Client: The target is a YdhG-like domain-containing protein from Parapedobacter: MESAKKTSFNNVDEYLASVADAKQRSILERVRTTIKRTVPDAEETISYQMPAYRYHGILLYFAAWKNHWGLYPASNSIKETFRDELAHYKQTKGAIQFPWDDPFPDALLIKLIKKRVEENRTATQVNGAANFKTKK

The starting nanobody, numbered sequentially like the target, is: QLQLVESGGGLVQAGGSLRLSCTASGSTYVMGWFRQGPGKEREFVAVIMGSGGFTYYVDSVKGRFTISRDNAKNTLYLQMNSLKSEDTAVYYCAAESAMSFDPRYWGKGTRVTVSS

The two are predicted to dock like this:
């Protein structure tokens, strides 16, 4: 194999290329595509050595682990709103874990992304209202 | 404007423990630790996101290091156990605000030396 194992990445293409397992890489490419289609204006970068997305603030991170891929952040609001849909996934504080061998959660992933968009837009609107009040 | 001040570095024997602290001058969403060993590039060590809900570690420290935060004090911690000579480095605190990835803010670093 030509590529060397890397511990730092400049972009998501490099991160994905570092994932040696082809099935896992394909799953992560599908995660990436889903985010970009759902939020075309999101900025894509690497932060803390993970794929990261910005849309009116921090939108999402995802990452590959030994037995699952993870989606971050998973707010309390997300966990409550999607409690039934998330019931069989392992959830840690701020994260949702998706086993590699489970079916890809197309519809759920889109819903989670859209909820994060809503949370960021709501926070932006509140900040705008606060700024208006301070002018007085 | 976010300022980060690390403390807690020092000399420790292999197998020993040390706890680093980093105090931020304001609210942060993402905080993490990086380190730079002699003659090496700076490398990621650990990150904590949100109020403490997600943590992630580089493989070489997993199981030995624990990242945590005290949101009331805007303080990040790194508990380092079972230290090895390869953990010798300057440890840097990093942070990002909730409203921006850019710029990432860095502390000045705190030196950790692990002697055999």
């Amino acid at each position: 194999m030509e590529s060397a194992k890397k511990t730092s990445f400049n972009n998501v293409d490099e991160y994905l290329a570092s994932v040696a397992d082809a099935k896992q890489r394909s799953i992560l490419e599908r995660v990436r595509t889903t985010i970009k289609r759902t939020v075309p204006d999101a900025e894509e970068t690497i932060s803390y050595q993970m794929p990261a997305y910005r849309y009116h603030g921090i939108l999402l991170y995802f990452a590959a682990w030994k037995n699952h891929w993870g989606l971050y952040p998973a707010s309390n609001s997300i966990k409550e709103t999607f409690r039934d849909e998330l019931a069989h996934y392992k959830q840690t504080k701020g994260a949702i874990q998706f086993p590699w061998d489970d079916p890809f959660p197309d519809a759920l992933l889109i819903k989670l992304i859209k909820k994060r968009v809503e949370e960021n837009r709501t926070a932006t609107q509140v900040n705008g209202a606060a700024n208006f009040k301070t002018k007085k | 404007q976010l300022q980060l001040v690390e403390s807690g570095g020092g000399l420790v024997q292999a197998g020993g423990s040390l706890r680093l602290s980093c105090t931020a001058s304001g609210s942060t969403y993402v905080m993490g630790w990086f380190r730079q060993g002699p003659g090496k590039e700076r490398e990621f060590v650990a990150v904590i996101m949100g109020s403490g809900g997600f943590t992630y570690y580089v493989d070489s420290v997993k199981g030995r290091f624990t990242i945590s935060r005290d949101n009331a004090k805007n303080t990040l911690y790194l508990q380092m156990n079972s230290l090895k000579s390869e953990d010798t480095a300057v440890y840097y605190c990093a942070a990002e605000s909730a409203m921006s990835f850019d710029p990432r803010y860095w502390g000045k670093g705190t030196r950790v030396t692990v002697s055999s």

Consultant: The structures and binding effects here are model predictions, so experiments might show something different.

Client: What does M99→R do in the binder?

Consultant: Predicted affinity is essentially unchanged, so the start remains the current lead. M99 only grazes target N127, and arginine only grazes target H56. A new hydrogen bond from binder S51 to target K93 brings no evident benefit.

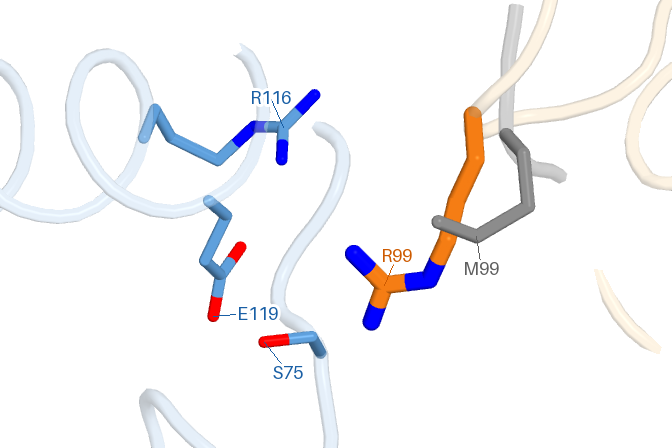
M99→R with target S75, R116 and E119, the old binder overlaid on the new pose (old side chain gray, new orange, target blue). The close-ups each come from a single predicted structure, whose polar contacts are dashed; some don't hold up in repeat predictions, and the text doesn't count them.

Client: And A98→R?

Consultant: That is predicted to strengthen binding and becomes the current lead. Alanine has no steady contact, whereas R98 rests against target A123 and makes a backbone hydrogen bond with target I58. The added reach may outweigh repulsion from target R116, though contacts also shift elsewhere.

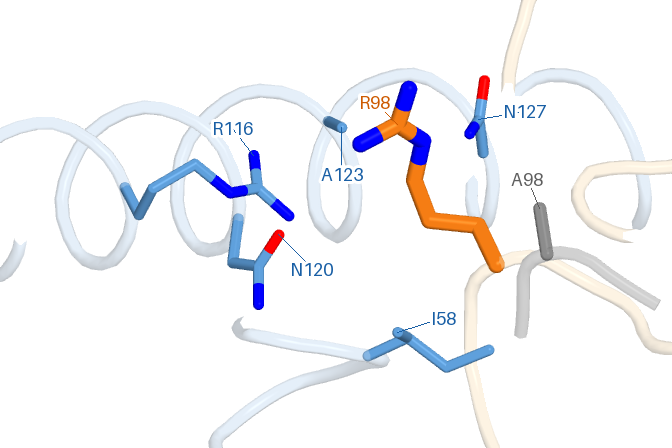
A98→R with target I58, R116, N120, A123 and N127.

Client: What about R104→K?

Consultant: It ranks worse. Arginine hydrogen-bonds to target S47 and lies against target Y48, while lysine holds neither contact. Positive charge alone seems unable to replace arginine's flat, hydrogen-bonding tip.

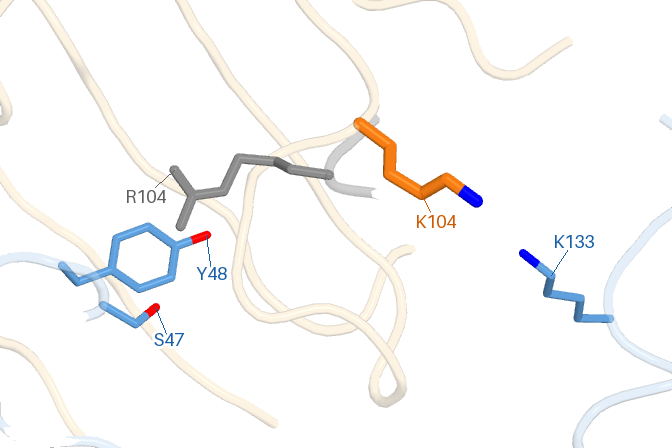
R104→K with target S47, Y48 and K133.

Client: How does G32→N fare?

Consultant: Predicted affinity falls sharply. Glycine has no steady target contact, and the asparagine design cannot be placed reliably, so contacts don't explain this. There may simply be no room for the side chain.

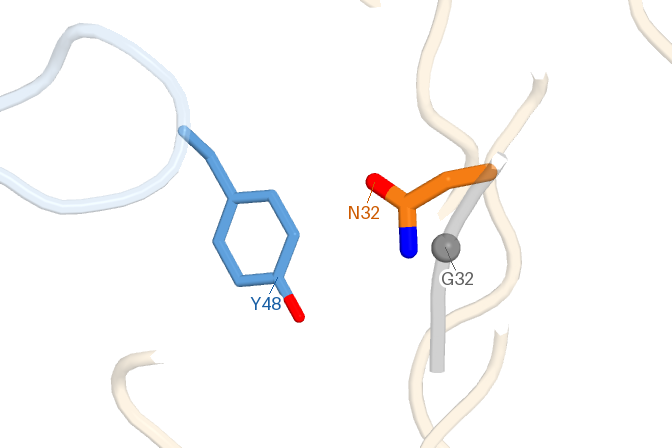
G32→N with target Y48.

Client: What if M49→L and M99→R come together?

Consultant: The pair is a predicted gain, and both enter the current lead. L49 keeps methionine's contact with target Y61 and adds target P73. R99 trades packing against target T124 for glancing contacts with target R54 and N127. Leucine is a tempting explanation, but the earlier neutral M99→R design lacks R98, so neither replacement can take sole credit.

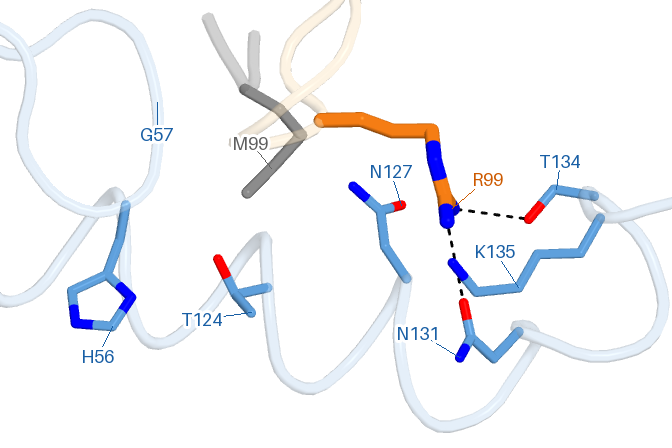
M99→R with target H56, G57, T124, N127 and N131.

Client: What happens with Y29→F?

Consultant: It is predicted to bind more weakly. Both rings sit against target I58, and phenylalanine even adds target P73, so the contacts don't account for the loss. The hydroxyl may be useful near target R116.

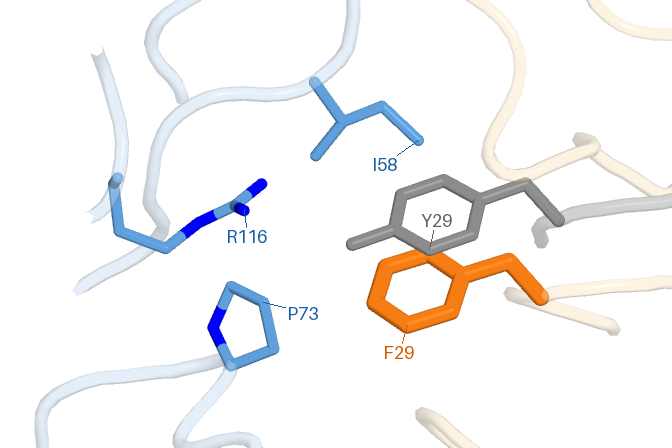
Y29→F with target I58, P73 and R116.

Client: And R99→Q?

Consultant: A predicted loss, so R99 stays. Arginine brushes target R54 and N127, while glutamine brushes target N127 and N131. Such faint contacts offer no clear reason.

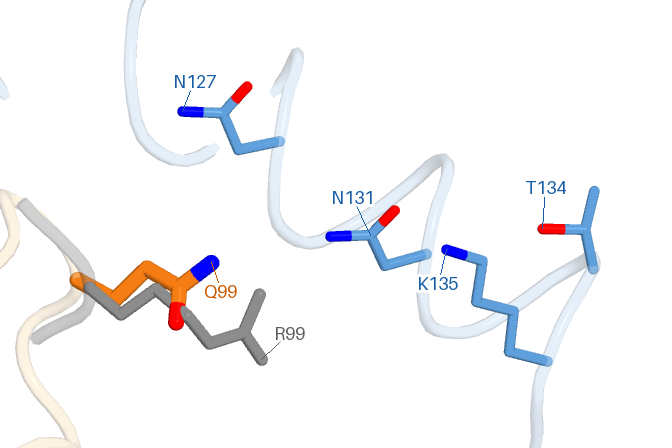
R99→Q with target N127, N131, T134 and K135.

Client: How about F54→Y?

Consultant: That design ranks far worse. Phenylalanine nestles among target M50, Y72, G94 and A95, and with tyrosine no dependable binding arrangement emerges. This snug, largely nonpolar site probably cannot accommodate a hydroxyl.

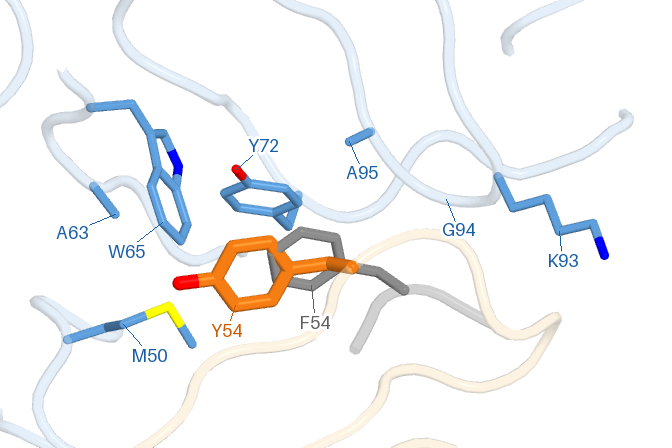
F54→Y with target M50, W65, Y72, G94 and A95.

Client: What does S51→Q do?

Consultant: It is predicted to weaken binding. Serine touches target P73, whereas glutamine touches target S75 instead. The longer neutral side chain apparently gains too little to repay the lost proline contact.

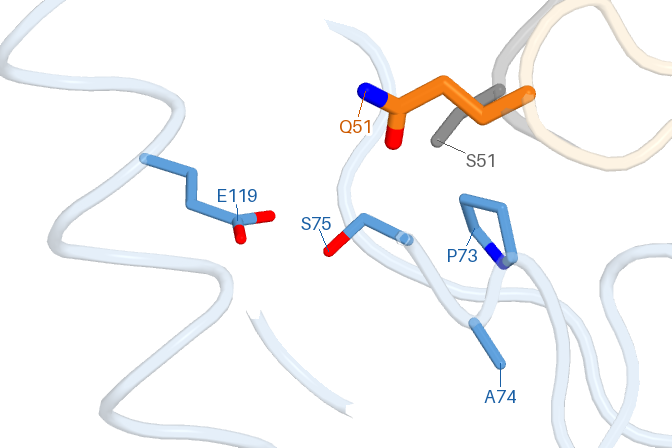
S51→Q with target P73, A74, S75 and E119.

Client: And Y56→E together with S100→R?

Consultant: That is a large predicted loss. In the current lead, Y56 lies against target M50 and W65, while S100 touches target H56 and hydrogen-bonds through its backbone to target R54. The new design has no trustworthy pose. A charge on a hydrophobic patch, crowding at position 100, or both could be responsible.

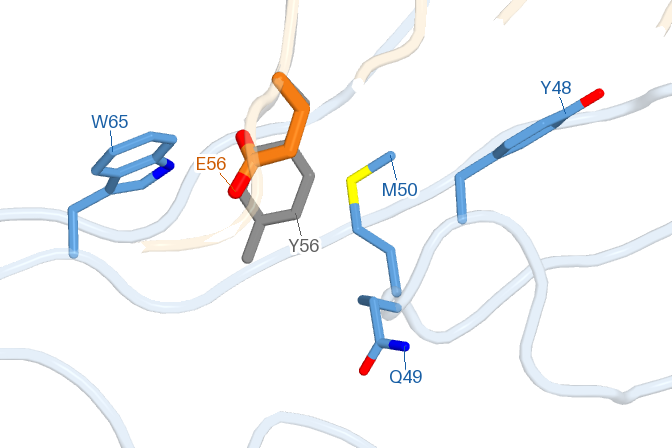
Y56→E overlaid on the earlier design's pose, with target Y48, Q49, M50 and W65.

Client: What about Y56→I alone?

Consultant: Predicted affinity falls. The binder sits differently, with isoleucine keeping target M50 but meeting target Y61 and Y72 in place of W65. Hydrophobicity alone seems insufficient, and the flat aromatic ring may help set the binder's orientation.

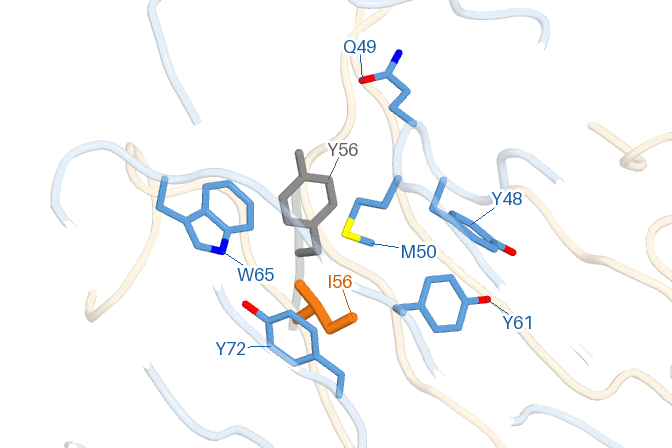
Y56→I with target M50, Y61, W65 and Y72.

Client: How do Y29→D and G52→I fare together?

Consultant: They are predicted to weaken binding greatly. Y29 normally covers target I58, and G52 makes a backbone hydrogen bond with target G94. With both replaced, the binder's placement is uncertain. Aspartate removes an aromatic surface and isoleucine may obstruct the close backbone approach, but their effects cannot be separated.

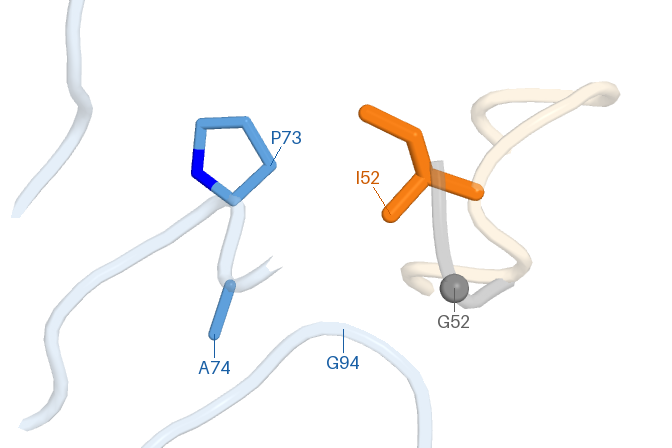
G52→I with target P73, A74 and G94.

Client: And S51→D?

Consultant: This design ranks better and becomes the current lead. Aspartate keeps serine's contact with target P73, adds target S75 and forms a salt bridge with target R116. That attraction, which neutral glutamine cannot offer, plausibly outweighs the nearby negative charge of target E119.

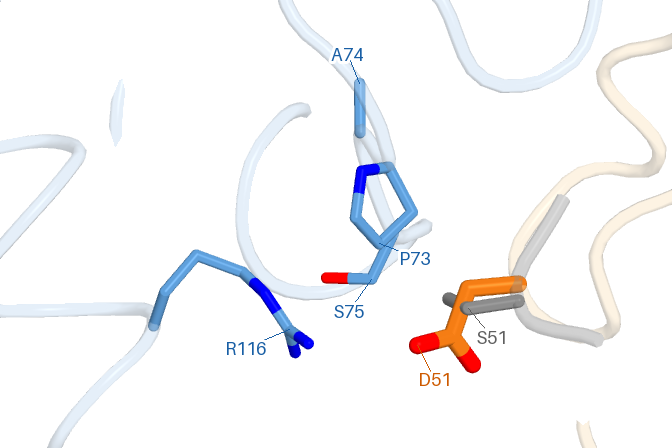
S51→D with target P73, A74, S75 and R116.

Client: What does V30→D do?

Consultant: Predicted affinity rises, and D30 joins the current lead. Valine contacts target Y48 and I58, whereas aspartate sits against target Y61 and hydrogen-bonds to it. A well-placed polar partner for that tyrosine appears to be worth more than valine's nonpolar contacts.

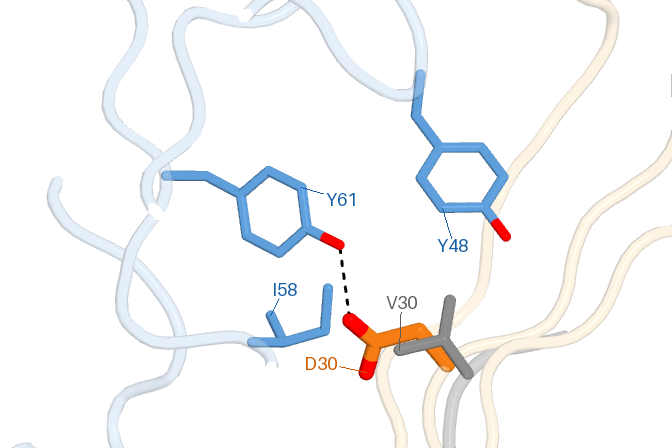
V30→D with target Y48, I58 and Y61.

Client: What about Y29→W with V47→Y?

Consultant: The design is predicted to bind far more weakly. In the current lead, Y29 touches target I58 and hydrogen-bonds to target R116, while V47 meets target Y48. No reliable complex emerges with the larger residues. Either could crowd the interface, and tryptophan also lacks the hydroxyl.

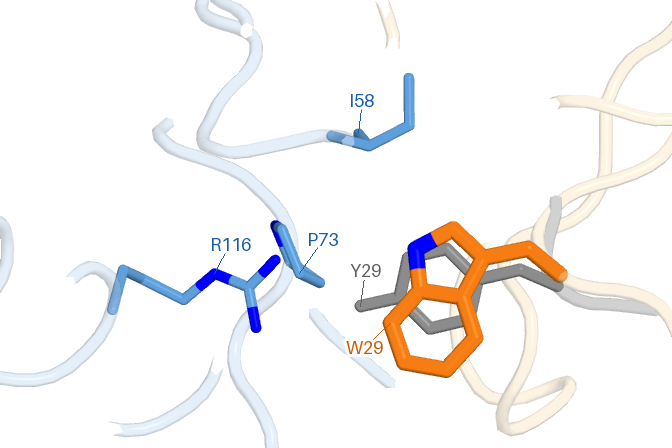
Y29→W overlaid on the earlier design's pose, with target I58, P73 and R116.

Client: Which design ranks best overall?

Consultant: The one carrying V30→D, M49→L, S51→D, A98→R and M99→R. It is predicted to bind far more tightly than the start, with a confidently modelled interface: QLQLVESGGGLVQAGGSLRLSCTASGSTYDMGWFRQGPGKEREFVAVILGDGGFTYYVDSVKGRFTISRDNAKNTLYLQMNSLKSEDTAVYYCAAESRRSFDPRYWGKGTRVTVSS

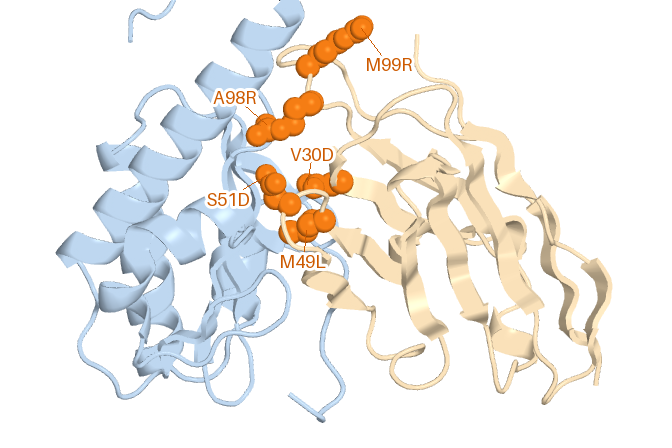
The whole final complex, with the target pale blue, the binder pale orange and side chains that differ from the start as orange spheres.

Client: So what does this target want from a binder?

Consultant: The predictions favor a hydrophobic core with well-placed polar partners. Binder F34, F44, V47, E96 and R104 gather around target Y48, with arginine preferred at 104, where it also bonds to target S47. Binder L49 meets target Y61 and P73, phenylalanine at 54 fits against target Y72, G94 and A95, and tyrosine at 56 covers target M50 and W65.

Around that core, they favor aspartate at binder position 30 for target Y61, and tyrosine at 29 and aspartate at 51 for target R116. Arginine at 98 reaches the target helix at N120 and A123, and arginine outranks glutamine at 99 for unclear reasons.

They disfavor even the conservative Y29→F, F54→Y and R104→K, along with asparagine at 32, glutamine at 51 and isoleucine at 56. Keeping binder V47, G52 and S100 small also looks prudent, though that evidence comes only from paired replacements.